Designing a nanobody against ribosomal protein bS6

The target is bS6 from Nitrospirota, a protein of the small ribosomal subunit.

Target sequence: MNFYETAVILNPNSSENEMKSAIDKISSLITSNGGEILKIDNWGKRKLSYELNKQKYGLYIFFLFRSPAGTIRKIEDYFKVYDIVVKFLVIRLSKPQIATIPKNLFGDAPVNPDDINKVKEG

Starting nanobody: QVQLVESGGGLVQPGGSLRLSCAASGFNFRLSAIGWYRQAPGKQRELVARFFPLGGTEYADSVKGRFTISGDNAKNTVYLQMNSLKPEDTAVYYCNAQVFGPYFSGGGYDYWGQGTQVTVSS

A model of the two together, with the target as the first chain:
Amino acid sequence: MNFYETAVILNPNSSENEMKSAIDKISSLITSNGGEILKIDNWGKRKLSYELNKQKYGLYIFFLFRSPAGTIRKIEDYFKVYDIVVKFLVIRLSKPQIATIPKNLFGDAPVNPDDINKVKEG
Amino acid sequence: QVQLVESGGGLVQPGGSLRLSCAASGFNFRLSAIGWYRQAPGKQRELVARFFPLGGTEYADSVKGRFTISGDNAKNTVYLQMNSLKPEDTAVYYCNAQVFGPYFSGGGYDYWGQGTQVTVSS
């Protein structure tokens, strides 16, 4: 089991329902292939520094998950053929980064809400 | 430990140029939104420019066409090229990172640098 972060750019012309369906589909692909979603963030529409298929904007969705390494190939293969996905990046977390993951993101683990909100400001 | 170290500030005449740098460590640089805010005396801190994963960008209207943000993944560094500087650009410029990953709870955590002074004066 490895931990991964992924940024996914969706077609900016997608409806809210299409976006929600895409997020659910990506999540199901992860979970049905031995993975677990820990966190999903929607950063909304952002301007791109370049045009992509005549689009100047993209819808940014981020996923934090864990899975077997073999699941990543399946996810990336799906992203290549799923029309709503314009671009993506998958990065494996390092051991120090894994050690900082709040335990409450693992479901049945004991939860301390204060640990989730602790942030170091620079 | 998340660290953001700014450099490149200084005194410059109107019409001049400066390049700010923000060296980042302690998080996944390629999956973070990193940028610059500024604060002039007696004013609230405002967004100047932000660089998003996969090449998204955002600029304040007051700097469009004059300022360019860019990133160097190999050096984990974000640059702000500031051209055609005006007295109104005088402020302390802060590097900011909105980090996705294990540090997030419900949307993202902000980290700030110490700031670097930019003064545009004849």

The site centers on the target's strands, where Ala7, Ile9, Trp43, Tyr60 and Leu89 offer greasy surfaces beside charged Glu5, Lys39 and Arg46. Numbering runs sequentially along each chain, not by an antibody scheme. Every structure here is model-generated, and every binding effect is predicted from those interfaces rather than measured. Each mutant is built on and compared with the template, the best design so far.

Problem: Is the F104G mutant, in CDR3, predicted to be the better binder?

Solution: No, it is predicted comparable, and the template stays. Binder Phe104 rests against target Lys39. The mutant cannot be placed reliably, but losing the whole ring at no evident cost suggests that this contact contributes little.

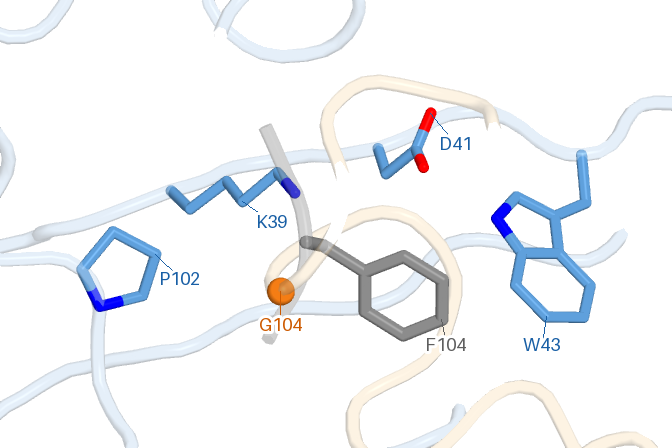
F104G near target Lys39, Asp41 and Trp43, with the old side chain gray, the new one orange and target residues blue. Throughout, dashed lines are the polar contacts of just the one model drawn; the text follows the consensus of the predictions, so the two can differ.

Problem: Does the nanobody bind better with F100L, also in CDR3?

Solution: No, predicted binding is about the same, so we leave it aside. Binder Phe100 lies against target Glu5, Phe62 and Leu64. Leucine's contacts are uncertain, but an aromatic ring seems optional here.

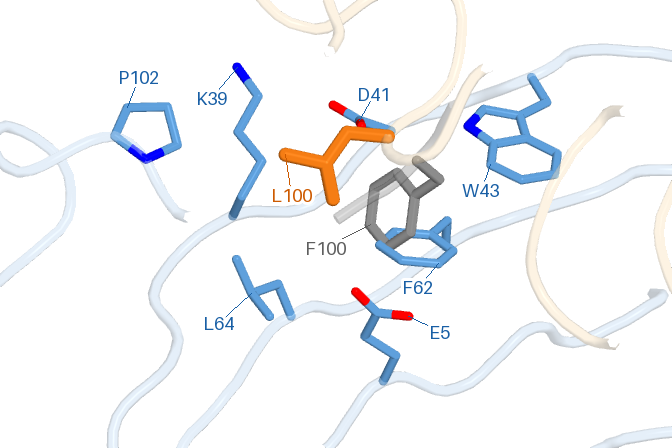
F100L with target Glu5, Phe62 and Leu64.

Problem: In what direction, if any, would P53S in CDR2, with P102S and Y109D in CDR3, move binding?

Solution: Downward, by prediction. Binder Pro53 hydrogen-bonds through its backbone to target Tyr60, binder Pro102 grazes target Glu5, and binder Tyr109 has no regular partner. Replacing the prolines may loosen both loops, but the mutant's pose is uncertain and no substitution can be singled out.

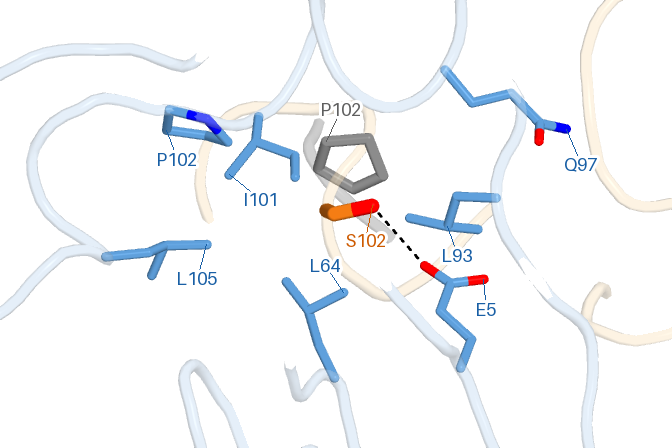
Binder P102S with target Glu5, Leu64 and Leu93.

Problem: Would you keep or drop the mutant with F27L and A33Y in CDR1 and F100N in CDR3?

Solution: Drop it; predicted binding suffers. Binder Phe27 only brushes target Gln97, and binder Ala33 makes no lasting contact. Asparagine may cover target Phe62 and Leu64 poorly, or tyrosine may crowd its neighbors, but without a dependable pose these are guesses.

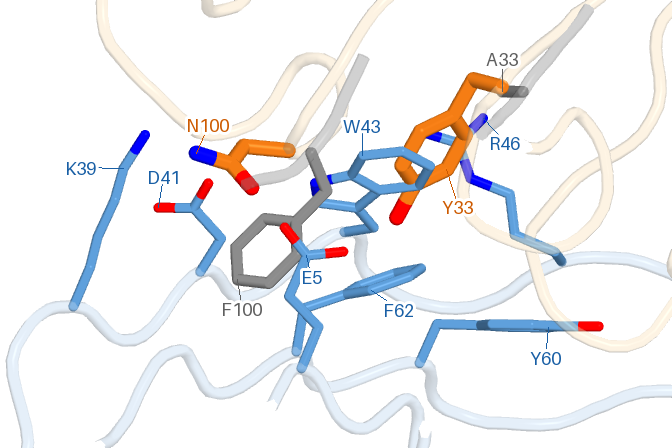
F100N and A33Y overlaid on the template's pose, with target Glu5, Trp43 and Phe62.

Problem: Should F52N, in CDR2, be considered a downgrade from the template?

Solution: Yes, a predicted downgrade. Binder Phe52 sits against target Trp43, Arg46 and Tyr60, whose flat groups suit an aromatic partner. The mutant's placement is unresolved, but a small polar amide probably cannot replace that ring.

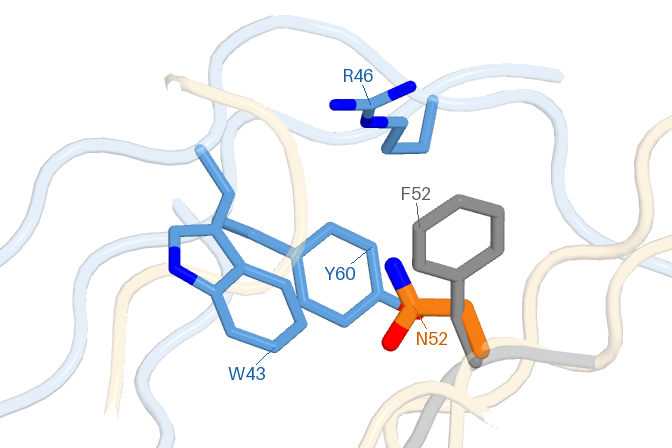
F52N overlaid on the template's pose, with target Trp43, Arg46 and Tyr60.

Problem: Is the mutant with L54W in CDR2, plus G101H and S105A in CDR3, predicted to be the better binder?

Solution: No, it is predicted worse. Binder Leu54 nestles among target Ala7, Ile9, Lys87, Phe88 and Leu89, while binder Gly101 skims target Glu5 and binder Ser105 has no steady partner. Tryptophan may be too bulky, though the pose is unclear and its companions could be responsible.

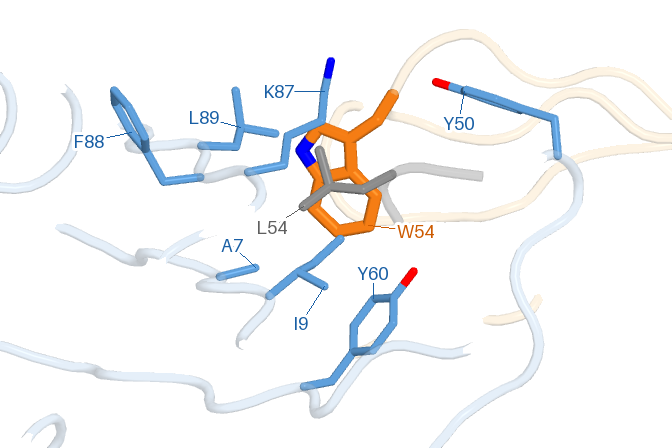
L54W with target Ala7, Ile9, Phe88 and Leu89.

Problem: Does the nanobody bind better with L54G and G56S in CDR2 and F104I in CDR3?

Solution: No, predicted binding is worse, and no trustworthy pose emerges. Glycine removes the side chain that fills the hollow by target Ile9. Serine could strain the turn where binder Gly56 bonds to target Tyr60, and isoleucine replaces the ring on target Lys39. Their effects cannot be separated.

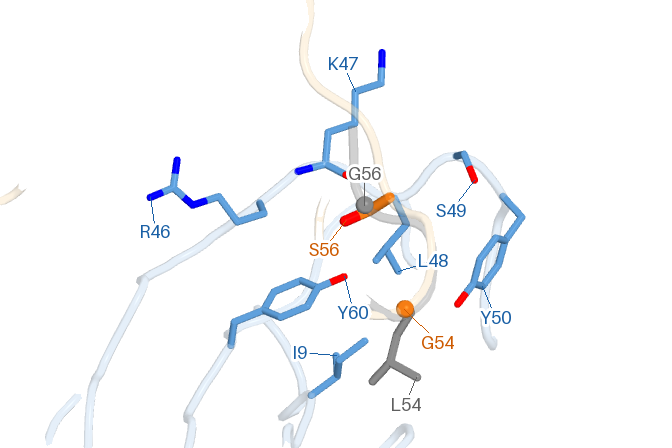
L54G and G56S overlaid on the template's pose, with target Ile9, Tyr50 and Tyr60.

Problem: Which way, if any, would T57I in CDR2, with F104K and G107S in CDR3, move binding?

Solution: Upward, by prediction, and all three enter the template. Binder Ile57 keeps threonine's backbone-to-backbone hydrogen bond with target Lys47 and now leans on target Ser49. Binder Lys104 gives up the contact with target Lys39, and position 107 stays unengaged. Isoleucine's larger nonpolar surface may help, but it is not tested alone.

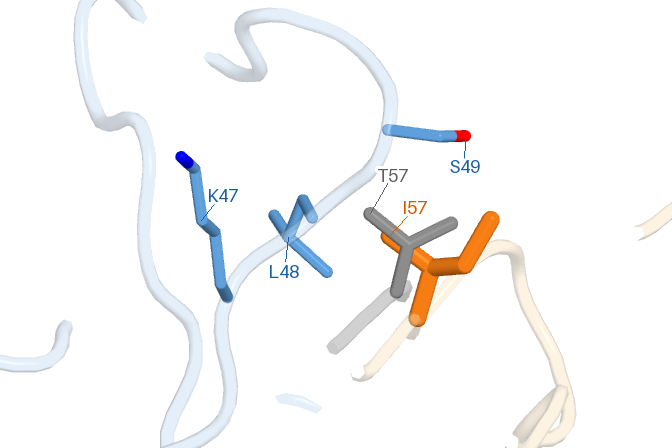
T57I with target Lys47, Leu48 and Ser49.

Problem: Would you keep or drop the mutant with G26R in CDR1, L54V in CDR2 and Y109N in CDR3?

Solution: Drop it; predicted binding suffers badly. Binder Gly26 has no stable contact, whereas binder Tyr109 now rests on target Pro102. Asparagine may forfeit that contact, and valine may underfill leucine's hollow by target Ile9. With the pose in doubt, the cause stays open.

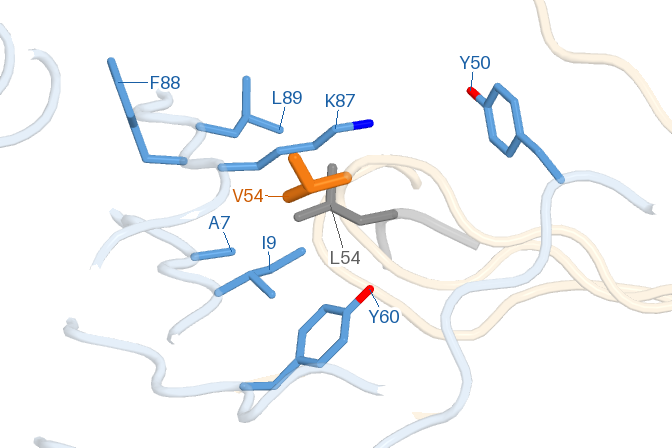
L54V with target Ala7, Ile9, Phe88 and Leu89.

Problem: Should F100H, in CDR3, be considered a downgrade?

Solution: No, it is a predicted upgrade and joins the template. Binder Phe100 lies against target Glu5, Leu64, Thr100 and Ile101, its backbone bonded to target Lys39. Histidine loses Leu64, but keeps the backbone bond and adds hydrogen bonds to target Glu5, Thr100 and the backbone of Gln97. Its ring nitrogens apparently satisfy polar groups that phenylalanine can only cover.

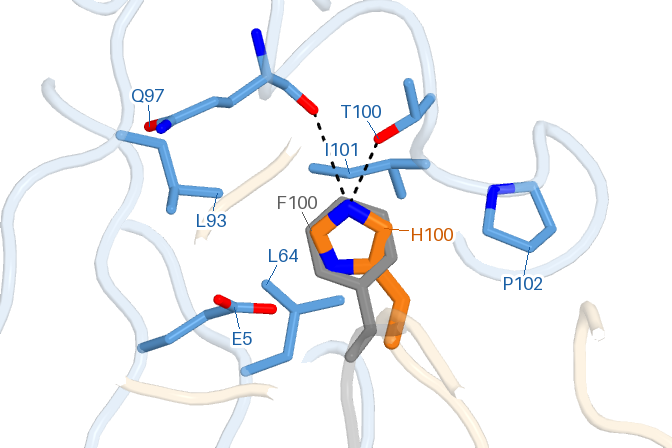
Binder F100H with target Glu5, Gln97, Thr100 and Ile101.

Problem: Is the mutant with G56K in CDR2, plus G101S and Y109G in CDR3, predicted to be the better binder?

Solution: No, it is predicted far worse, with no reliable placement. Lysine may distort the turn bonded to target Tyr60 and brings positive charge near target Arg46 and Lys47. Binder Gly101 only brushes target Lys39, Asp41 and Trp43, while Y109G removes the ring on target Pro102. Any of these could matter.

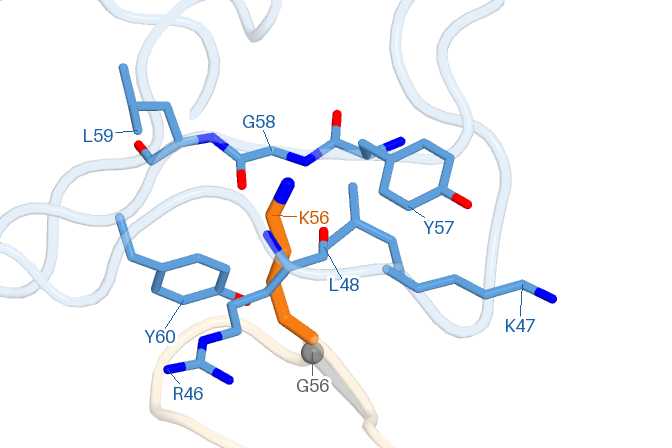
G56K overlaid on the template's pose, with target Arg46, Lys47 and Tyr60.

Problem: Does the nanobody bind better with L54F in CDR2 and H100Y and K104E in CDR3?

Solution: No, predicted binding is far worse. Binder Phe54 retains leucine's contacts, and position 104 stays unengaged despite its reversed charge. Binder Tyr100 reaches target Phe62, Leu64 and Leu93 but lacks histidine's hydrogen bond to target Glu5. Binder Asn28 and Ile57 also lose touch with target Leu93 and Leu48, respectively. The missing Glu5 bond may contribute, but the contacts do not fully explain so large a fall.

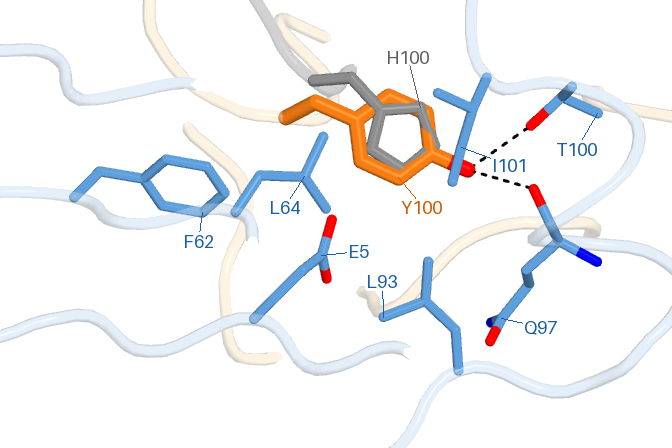
H100Y with target Glu5, Phe62, Leu64 and Leu93.

Problem: In what direction, if any, would S32A in CDR1, L54F in CDR2 and P102L in CDR3 move binding?

Solution: Upward, by prediction, and all three are carried forward. Binder position 32 stays out of contact, and Phe54 keeps leucine's partners, including the backbone bond to target Tyr50. Where binder Pro102 merely touches target Asp41, Leu102 meets target Trp43 and forms backbone hydrogen bonds with target Lys39 and Asp41, perhaps helped by the amide hydrogen that proline lacks. Binder Pro53 settles against target Ala7 and Tyr60, and binder Asn28 trades target Leu93 for a bond to Gln97. Credit belongs to the group, though L54F alone now seems unlikely to explain the previous fall.

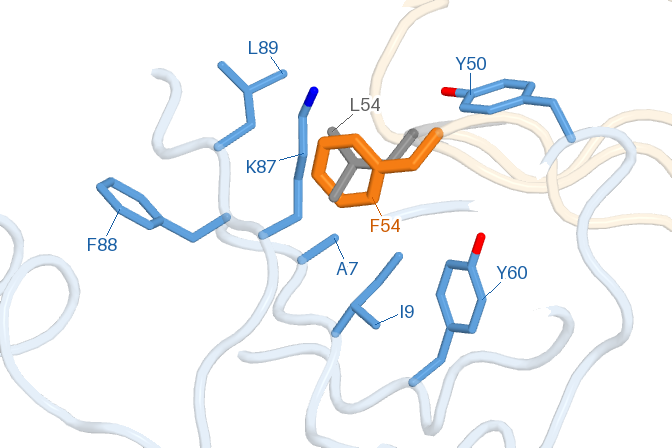
L54F with target Ala7, Ile9, Tyr50, Phe88 and Leu89.

Problem: Would you keep or drop F52W, in CDR2?

Solution: Drop it; predicted binding suffers greatly. Tryptophan still meets target Trp43, Arg46 and Tyr60, but the nanobody shifts. Binder Pro53 leaves target Ala7, and the backbone bonds from binder Phe54 to target Tyr50 and binder Leu102 to target Asp41 disappear. The larger ring seems to fit only by displacing its neighbors.

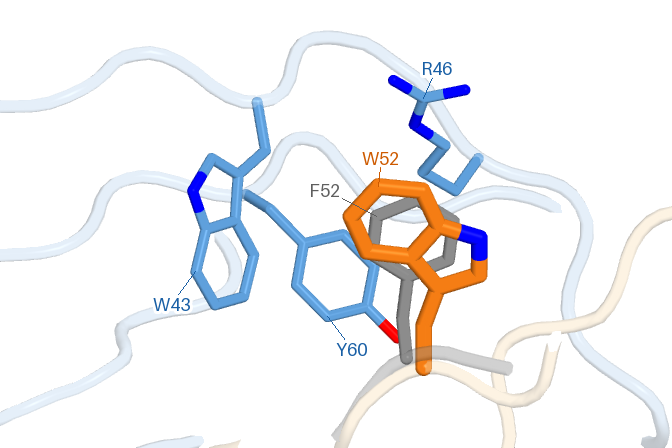
F52W with target Trp43, Arg46 and Tyr60.

Problem: Should P53I, in CDR2, be considered a downgrade?

Solution: Yes, a large predicted downgrade. Isoleucine keeps target Trp43 and Tyr60 and reaches Phe62, but loses proline's contact with Ala7 and backbone bond to Tyr60. The pose moves, pulling binder Phe52 off target Trp43, Arg46 and Tyr60, and a new salt bridge from binder Glu58 to target Lys47 does not compensate. Proline probably holds this loop in shape.

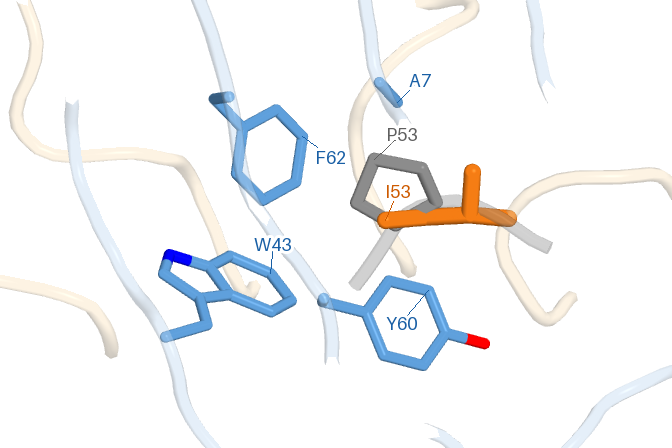
P53I with target Ala7, Trp43, Tyr60 and Phe62.

Problem: Is the Y111D mutant, in CDR3, predicted to be the better binder?

Solution: No, it is predicted far worse. Binder Tyr111 only grazes target Thr100, and aspartate finds no steady partner. Yet the pose changes: binder Leu102 leaves target Asp41 and Trp43 for target Pro102, which binder Tyr109 abandons. The tyrosine may support CDR3 from within.

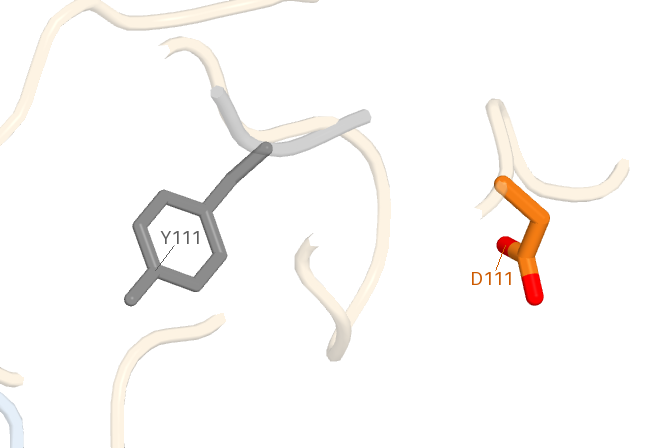
Y111D with the old binder overlaid on the new pose, and no target residue close enough to draw.

The best design carries S32A, L54F, T57I, F100H, P102L, F104K and G107S. It is predicted to bind far better than the starting nanobody, with a confidently modelled interface.

Final sequence: QVQLVESGGGLVQPGGSLRLSCAASGFNFRLAAIGWYRQAPGKQRELVARFFPFGGIEYADSVKGRFTISGDNAKNTVYLQMNSLKPEDTAVYYCNAQVHGLYKSGSGYDYWGQGTQVTVSS

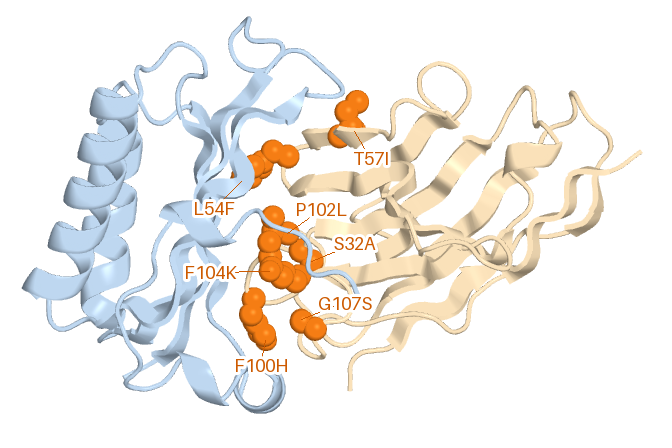
The final complex, with the target pale blue, the binder pale orange and side chains that differ from the start as orange spheres.

What does this target want? In the binder's CDR2, the predictions favor phenylalanine at 52 against target Trp43, Arg46 and Tyr60, proline at 53, and leucine or phenylalanine at 54 in the hollow by target Ile9. Binder Gly55, Gly56 and Ile57 supply backbone hydrogen bonds, Glu58 pairs with target Arg46, and Leu31 in CDR1 covers target Ala7, Leu89 and Ile91.

In CDR3, they favor histidine at 100 to bond with target Glu5 and Thr100, and tyrosine at 111. Binder Leu102 and Tyr109 also suit the site, on evidence from combined substitutions, while 104 needs no ring. The predictions argue against asparagine or tryptophan at 52, isoleucine at 53 and aspartate at 111, and more tentatively against shrinking 54 or adding a side chain at 56.